# Editing a helical minibinder against dihydrofolate reductase

This site on dihydrofolate reductase mixes oily leucine, isoleucine and phenylalanine side chains with charged and polar ones. A binder has to cover the nonpolar surface while leaving each nearby polar group either a partner or access to water.

Target sequence: MRIAIIAAIGKNRVIGKDGKLPWHISDDLKRFKRLTVGQAVLMGRKTWESLGQPLPNRRNIVITSSPIKDVECYPSINSALDALKDQAKVFIIGGAQVYAALFDQADELYLTFVDQEMEGDAYFPPFEDVLQRHFKVITREKHAGYEFLDYVRTT

Starting binder: MEELRRKLEEDSEIQERIYRRIKELVEKDPERFADIDELAILATMRFREALRAAEGASPETIRMIIEHQRSILEFMRELLEEILEAIAQ

Predicted structure:
């Protein structure tokens, strides 16, 4: 099973924040949909609470110790991965704790880098060294104020 | 700080109202509006993540969150307008 991370990252690894209008929320969301449709998506409890309902046409999986009615839940990341071992690919869609736990196992990264400095208390794992040493850029799409970068792990 | 929190609350009420309206219209023709529905779900997720980030944040950070949330609201209004225009054909 391939593990893919999809995330939007501000400067200094801050997640989910930009006061500048054209980090183009519509382009990011359309890319998210295009990449994840038909796949499994894995998220923490707080990300589920933000989502509020399952994403259509996807296997939605939530990591939580308190099961949610009519939602596929597992109490731990390891139990979720065991349930997914026959799945071809799973997308990690947040939040910070799930990203941190799975970053070293990720085979693919689909990152949006927003060219804006922000304050925040939720962070993506330190990545610059890992990206340089262990990943290869497959796709780069540069825009004013942001860029999309797709990575594949090489080592 | 109290003024910033009031803005967060007001914008949250607006977001919920727009989202509810989109969901109501989508339900009338789910196949036709499936793409809009999904974008609305995702935009709502981003809005709520931003709201959670505002908890315990500095006033400067909350101002930046409000600006981000308002860009999300603008996108959601465009989704709603797209549905309404399609229905009015």
């Amino acid at each position: 099973m391939r593990i893919a991370i999809i995330a939007a990252i501000g400067k200094n690894r801050v997640i989910g924040k930009d006061g500048k209008l054209p980090w183009h929320i519509s382009d990011d969301l359309k890319r998210f949909k295009r990449l994840t449709v038909g796949q499994a998506v894995l998220m923490g409890r707080k990300t589920w609470e933000s989502l509020g309902q399952p994403l259509p046409n996807r296997r939605n999986i939530v990591i939580t110790s308190s099961p949610i009615k009519d939602v596929e839940c597992y109490p731990s990341i390891n139990s979720a991965l065991d349930a997914l071992k026959d799945q071809a690919k799973v997308f990690i869609i947040g939040g910070a704790q799930v990203y941190a736990a799975l970053f070293d196992q990720a085979d693919e990264l689909y990152l949006t880098f927003v060219d804006q400095e922000m304050e925040g208390d939720a962070y993506f794992p330190p990545f610059e060294d890992v990206l340089q040493r262990h990943f290869k850029v497959i796709t780069r799409e540069k825009h004013a104020g942001y860029e999309f970068l797709d990575y594949v792990r090489t080592t | 700080m109290e003024e910033l929190r009031r803005k967060l609350e007001e914008d949250s009420e607006i977001q919920e109202r727009i989202y509810r309206r989109i969901k109501e219209l989508v339900e009338k023709d789910p196949e036709r509006f499936a793409d809009i529905d999904e974008l609305a779900i995702l935009a709502t997720m981003r809005f709520r993540e931003a709201l959670r980030a505002a908890e315990g944040a500095s006033p400067e950070t909350i101002r930046m969150i409000i600006e981000h949330q308002r860009s999300i609201l603008e996108f959601m209004r465009e989704l709603l307008e797209e549905i309404l225009e399609a229905i009015a054909q």

The 89-residue binder began with its second helix making most of the contacts, helped by the first and third. All structures and binding effects here were computed from models, and none was measured. Each mutant was built on, and compared with, the current lead, the best design up to that point.

## p.Glu38Asp

In a word, the prediction for p.Glu38Asp was "better". On helix 2, Glu38 had rested against target Lys33 and formed a salt bridge with Arg58. Aspartate, one methylene shorter, kept both partners and also met target Pro56. Elsewhere, binder Glu49 gained a salt bridge to target Lys20, while some packing on target Ile25 and Leu29 disappeared. The shorter acid may have let the helix sit more snugly. This mutant became the current lead.

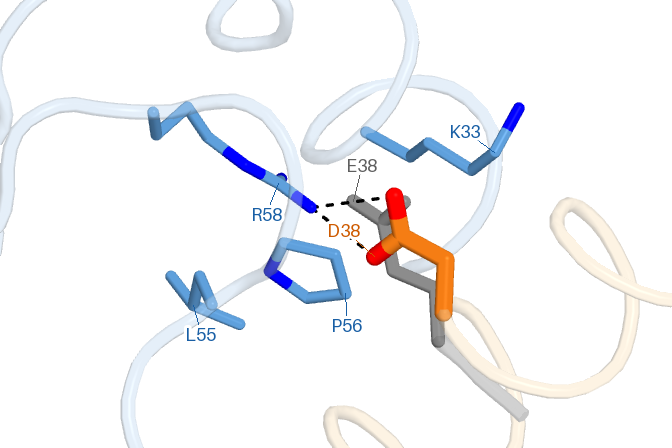
The p.Glu38Asp edit, with the old side chain gray, the new one orange, and target Lys33, Leu55, Pro56 and Arg58 blue. Here and below, any dashes link polar atoms that lie close in one sampled model; some don't hold up in repeat predictions, and the text doesn't count them.

## p.Asp38Glu and p.Leu42Pro

The computed guess was that p.Asp38Glu with p.Leu42Pro weakened binding greatly. No reliable binding arrangement emerged. Binder Leu42 had lain against target Phe32, Lys33 and Leu55. Because the starting design accommodated Glu38, helix-breaking proline was the likelier culprit, though it was not tested alone. The current lead stayed.

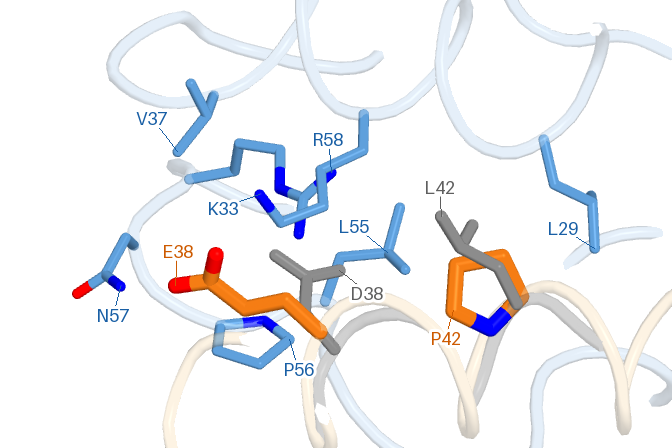
The p.Asp38Glu and p.Leu42Pro edits laid onto the earlier pose, near target Lys33, Leu55 and Arg58.

## p.Glu55Leu

What p.Glu55Leu did to predicted binding was weaken it sharply. The binder's loop residue Glu55 had made a backbone hydrogen bond with target Lys17, and the mutant could not be placed with confidence. Leucine has the same backbone groups, so that contact does not readily explain the loss. The edit was dropped.

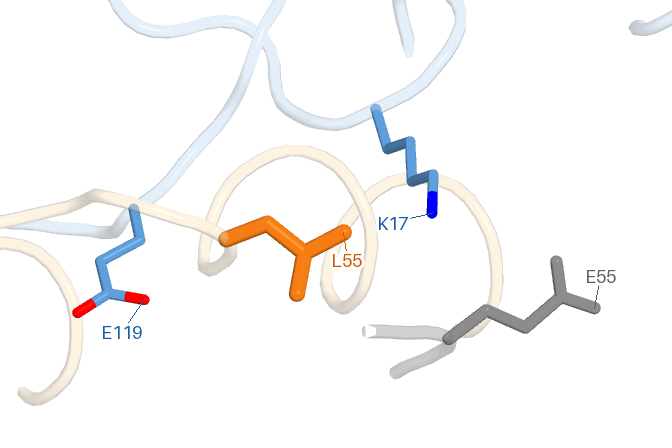
The p.Glu55Leu edit overlaid on the earlier pose, with target Lys17 and Glu119.

## p.Leu42Phe

Summed up briefly, p.Leu42Phe was predicted to be far worse. Leucine had touched target Phe32, Lys33 and Leu55; phenylalanine kept only Phe32 of these and added Leu29. Binder Arg46 also lost target Leu29, and binder Glu49 lost its salt bridge to target Lys20. The rigid ring probably fitted poorly and disturbed its neighbours along helix 2. Leu42 was retained.

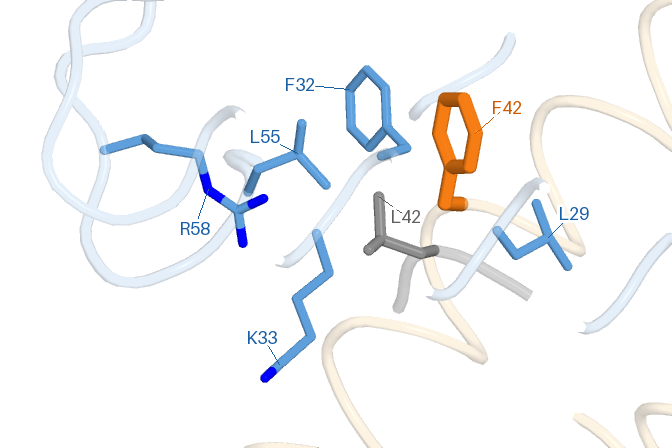
The p.Leu42Phe edit among target Leu29, Phe32, Lys33 and Leu55.

## p.Arg48Val

The expectation from modelling was that p.Arg48Val weakened binding severely. Binder Arg48 had leaned on target Ser50, and the mutant had no dependable placement. Short, branched valine is a poorer helix former and cannot hydrogen bond through its side chain, either of which might have mattered beside a polar patch. The current lead kept arginine.

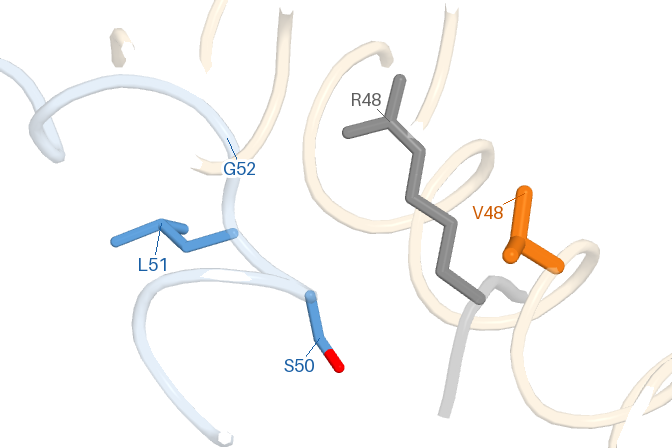
The p.Arg48Val edit superimposed on the earlier pose, beside target Ser50, Leu51 and Gly52.

## p.Tyr19Ala

What p.Tyr19Ala did to modelled binding was leave it about as it was. Tyr19, on helix 1, had hydrogen bonded to target Gln53, whereas alanine made no lasting contact. Such a bond may be worth little when water can substitute for it. The edit was not carried forward.

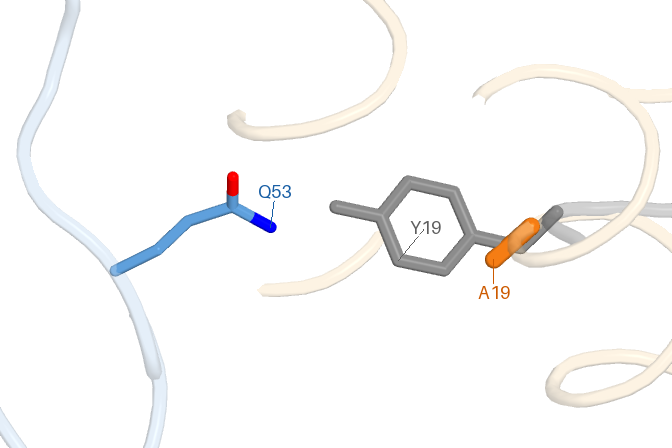
The p.Tyr19Ala edit opposite target Gln53.

## p.Leu39Glu and p.Glu49Leu

The short computed verdict on p.Leu39Glu with p.Glu49Leu was "far worse". Binder Leu39 had nestled against target Lys30 and Lys33, while binder Glu49 had touched target Ser50 and paired with Lys20. The mutant's position was too uncertain to assign contacts. An acid near lysines can look attractive, but their hydrocarbon stems also offer a surface for leucine. Neither edit could be blamed alone, and neither was kept.

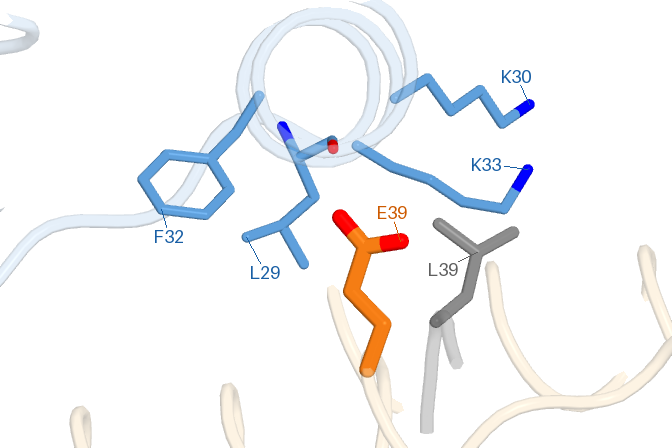
The p.Leu39Glu edit laid onto the earlier pose, with target Leu29, Lys30, Phe32 and Lys33.

## p.Ala50Met

The modelled guess was that p.Ala50Met left binding roughly unchanged. On helix 2, alanine had touched target Pro22, and methionine extended that contact to Trp23 and His24. The cost of ordering a flexible side chain may have cancelled the extra packing. Ala50 stayed.

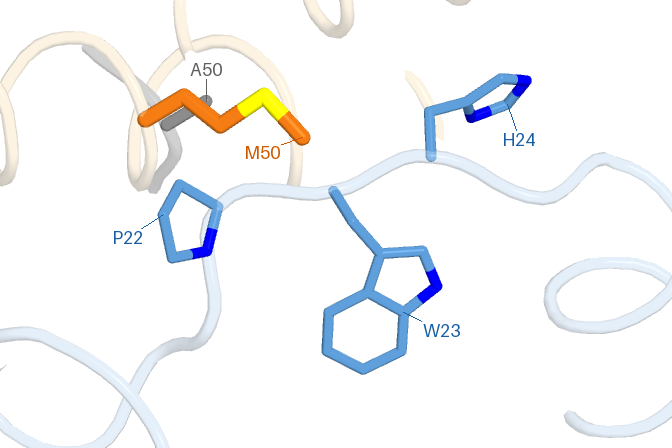
The p.Ala50Met edit beside target Pro22, Trp23 and His24.

## p.Met45Val

The predicted effect of p.Met45Val on binding was to weaken it. From helix 2, Met45 had reached target Ser50 and Leu51, but valine reached only Leu51. The salt bridge from binder Glu49 to target Lys20 also went. The shorter side chain probably left space unfilled, and the mutant was set aside.

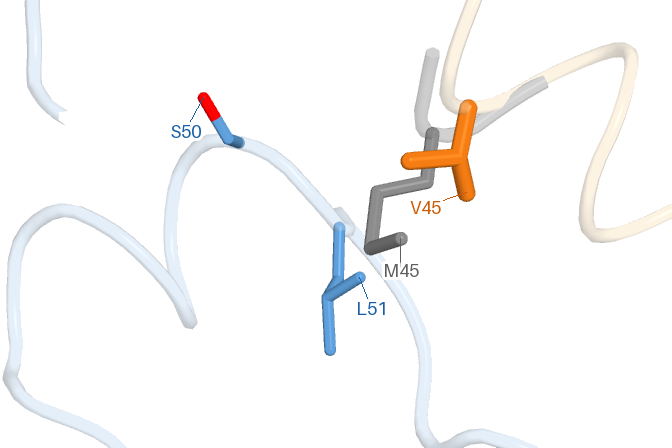
The p.Met45Val edit next to target Ser50 and Leu51.

## p.Arg48Asn and p.Ala50Leu

One word covered the prediction for p.Arg48Asn with p.Ala50Leu: worse. Binder Asn48 preserved arginine's contact with target Ser50 and added a hydrogen bond to its backbone. Binder Leu50 touched target Pro22, as alanine had. These contacts do not explain the decline, and both edits were discarded.

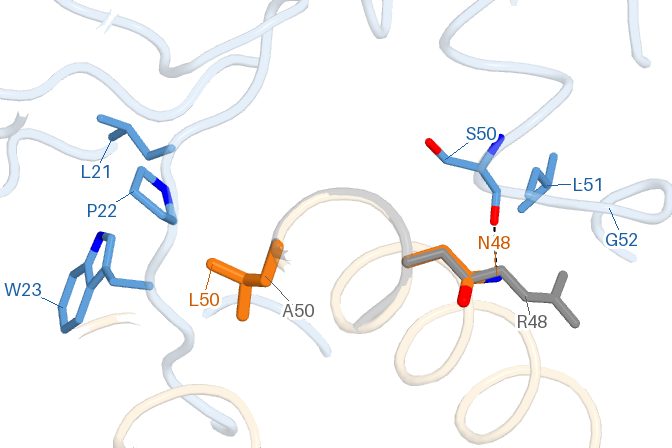
The p.Arg48Asn and p.Ala50Leu edits, with target Pro22, Trp23, Ser50 and Leu51.

## p.Leu39Gln and p.Arg52Lys

Together, p.Leu39Gln and p.Arg52Lys were expected to weaken binding greatly. Where binder Leu39 had sat against target Lys30 and Lys33, glutamine only grazed Leu29 and Lys30. Binder Arg52 had touched target Asp18 and hydrogen bonded to Ser50, but lysine found no steady partner. Binder Asp38, Leu42 and Arg46 lost packing too. Lysine preserved the charge without reproducing arginine's contacts, although either edit could have driven the loss. The current lead stood.

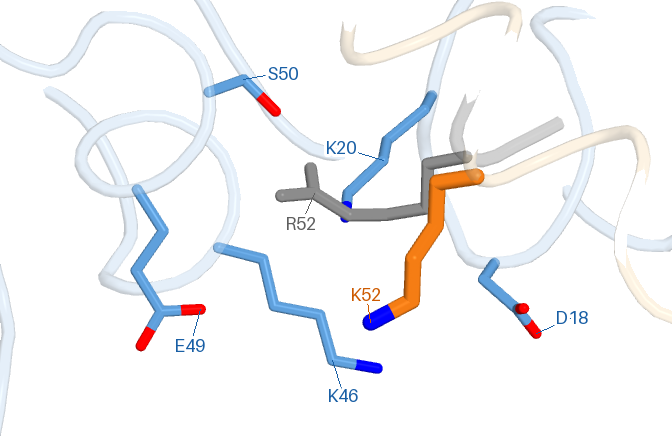
The p.Arg52Lys edit near target Asp18, Lys46 and Ser50.

## p.Ile41Ser and p.Ser58Tyr

What p.Ile41Ser and p.Ser58Tyr did to computed binding was weaken it drastically. Ile41, on helix 2, had covered target Gln53 and Pro56, and the binder's loop residue Ser58 had hydrogen bonded to target Glu119. No convincing complex emerged. Lost nonpolar surface, added bulk in the loop, or both could have been responsible. Neither edit was retained.

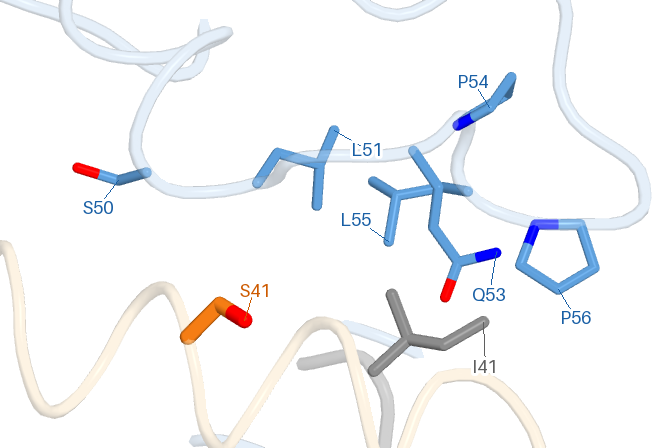
The p.Ile41Ser edit overlaid on the earlier pose, near target Leu51, Gln53 and Pro56.

## p.Arg46Phe

In a word, p.Arg46Phe was predicted to be neutral. On helix 2, Arg46 had formed a salt bridge with target Asp28 and touched Leu29, but lay near the like charge of Lys20. Phenylalanine met target His24, Leu29 and Phe32, and binder Ser58 gained a backbone hydrogen bond with target Glu119. New packing and relief from repulsion may have roughly repaid the lost salt bridge. Arg46 stayed.

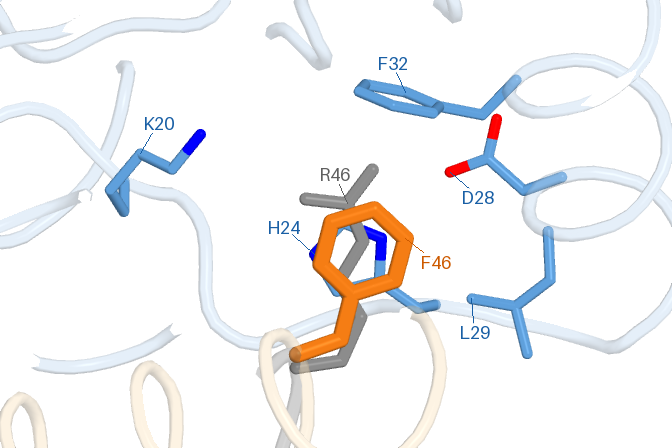
The p.Arg46Phe edit among target Lys20, His24, Asp28, Leu29 and Phe32.

## p.Met64Gln and p.Phe75Tyr

The computed guess was that p.Met64Gln with p.Phe75Tyr strengthened binding. Both sit on helix 3. Met64 had rested on target Gln116 and Met118, whereas glutamine merely brushed Glu117 and Met118. Tyr75 kept phenylalanine's contacts with target Ser26 and Leu29, exchanging His24 and Lys30 for Ile25.

Binder Leu42 and Ile72 regained target Leu29 and Ile25, respectively, and binder His68 traded target Trp23 for Leu21. Improved nonpolar packing may have outweighed losing the salt bridge to target Lys20 and binder Ala50's contact with target Pro22, but neither edit could be credited alone. This mutant became the current lead.

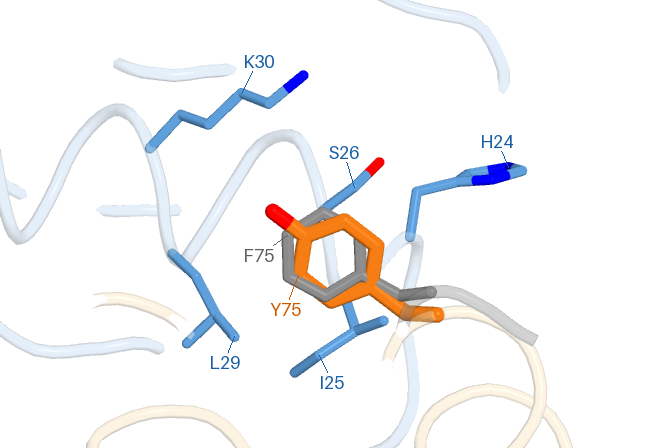
The p.Phe75Tyr edit beside target His24, Ile25, Ser26, Leu29 and Lys30.

## p.Leu39His and p.Arg52Trp

The modelled effect of p.Leu39His with p.Arg52Trp was to weaken binding by a wide margin. Binder Leu39 had spanned target Leu29, Lys30 and Lys33; histidine kept only Lys33. Binder Arg52 had hydrogen bonded to target Ser50 and the Lys46 backbone, while tryptophan just skimmed that region. Binder Asp35, Asp38 and Leu42 lost packing, although the salt bridge to target Lys20 returned. Helix 2 seemed less well seated, through either edit or both, and the pair was dropped.

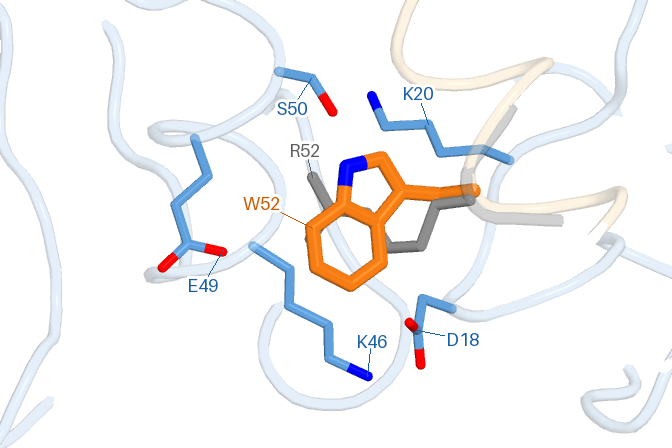
The p.Arg52Trp edit near target Lys46, Glu49 and Ser50.

## p.His68Phe

"Neutral" best summed up the prediction for p.His68Phe. On helix 3, histidine had touched target Leu21 and Pro22; phenylalanine instead met Trp23, Ile25 and Gln116. Binder Arg46 lost contact with target Leu29. One patch of packing was apparently exchanged for another of similar worth, and His68 remained.

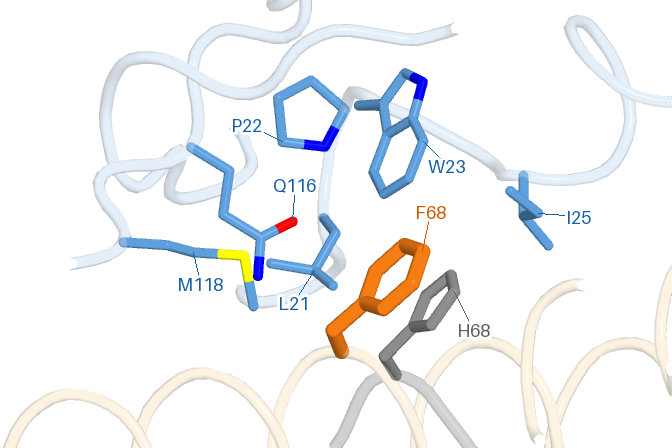
The p.His68Phe edit with target Leu21, Pro22, Trp23, Ile25 and Gln116.

## p.Met45Trp

The expectation from modelling was that p.Met45Trp strengthened binding. Tryptophan kept methionine's contacts with target Ser50 and Leu51 and reached on to Phe32, Thr47 and Ile93. Binder Arg48 gained a hydrogen bond to the target's Leu51 backbone, while binder Lys23 and His68 lost target Gln53 and Leu21, respectively. Together with valine's decline at this position, the result suggested a roomy, largely nonpolar pocket that rewarded filling. The edit was kept.

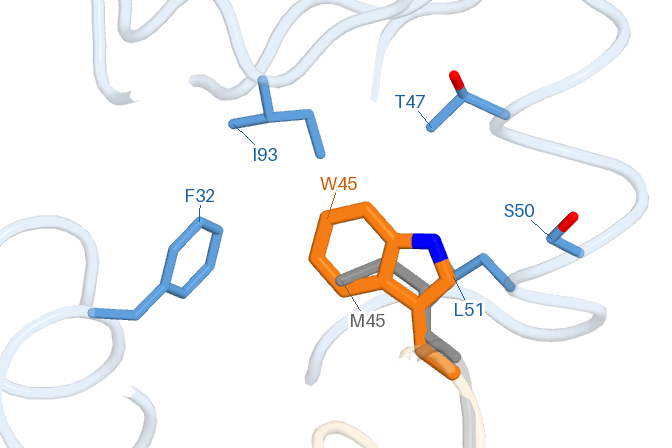
The p.Met45Trp edit among target Phe32, Thr47, Ser50, Leu51 and Ile93.

## The final design and what the target favored

The best design combined p.Glu38Asp, p.Met45Trp, p.Met64Gln and p.Phe75Tyr. Its interface was modelled with confidence, and it was predicted to bind far better than the start.

Final binder: MEELRRKLEEDSEIQERIYRRIKELVEKDPERFADIDDLAILATWRFREALRAAEGASPETIRQIIEHQRSILEYMRELLEEILEAIAQ

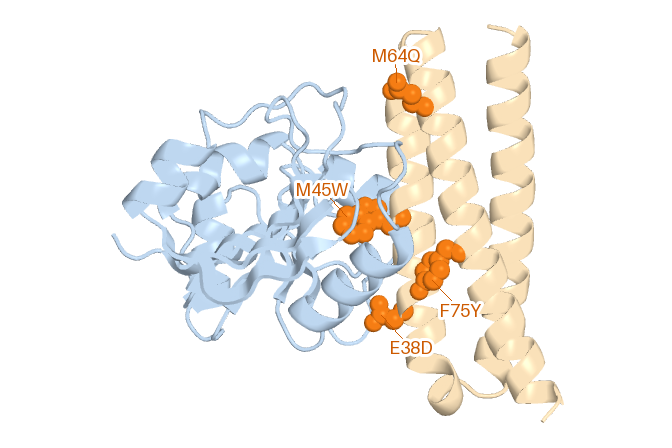
The final complex, with the target pale blue, the binder pale orange, and side chains that differ from the start as orange spheres.

The predictions favored an interface carried by binder helix 2. They preferred a large aromatic at position 45, reaching target Phe32 and Ile93, but leucine at 42. A short acid suited position 38, opposite target Arg58. Binder Arg48 was worth keeping beside target Ser50, as was Glu55 in the loop. Nonpolar Leu39 and Ile41 and hydrogen-bonding Arg52 on the binder also appeared important, although they were only changed in paired edits. On helix 3, Gln64 and Tyr75 were favored together, with the tyrosine against target Ile25, Ser26 and Leu29.

Binder positions 19, 46, 50 and 68 each tolerated a single edit without benefit, so new contacts alone were no guarantee of progress. The predictions argued against valine at 45 or 48, phenylalanine at 42, leucine at 55 and, less directly, proline within helix 2 or polar replacements at 39 and 41.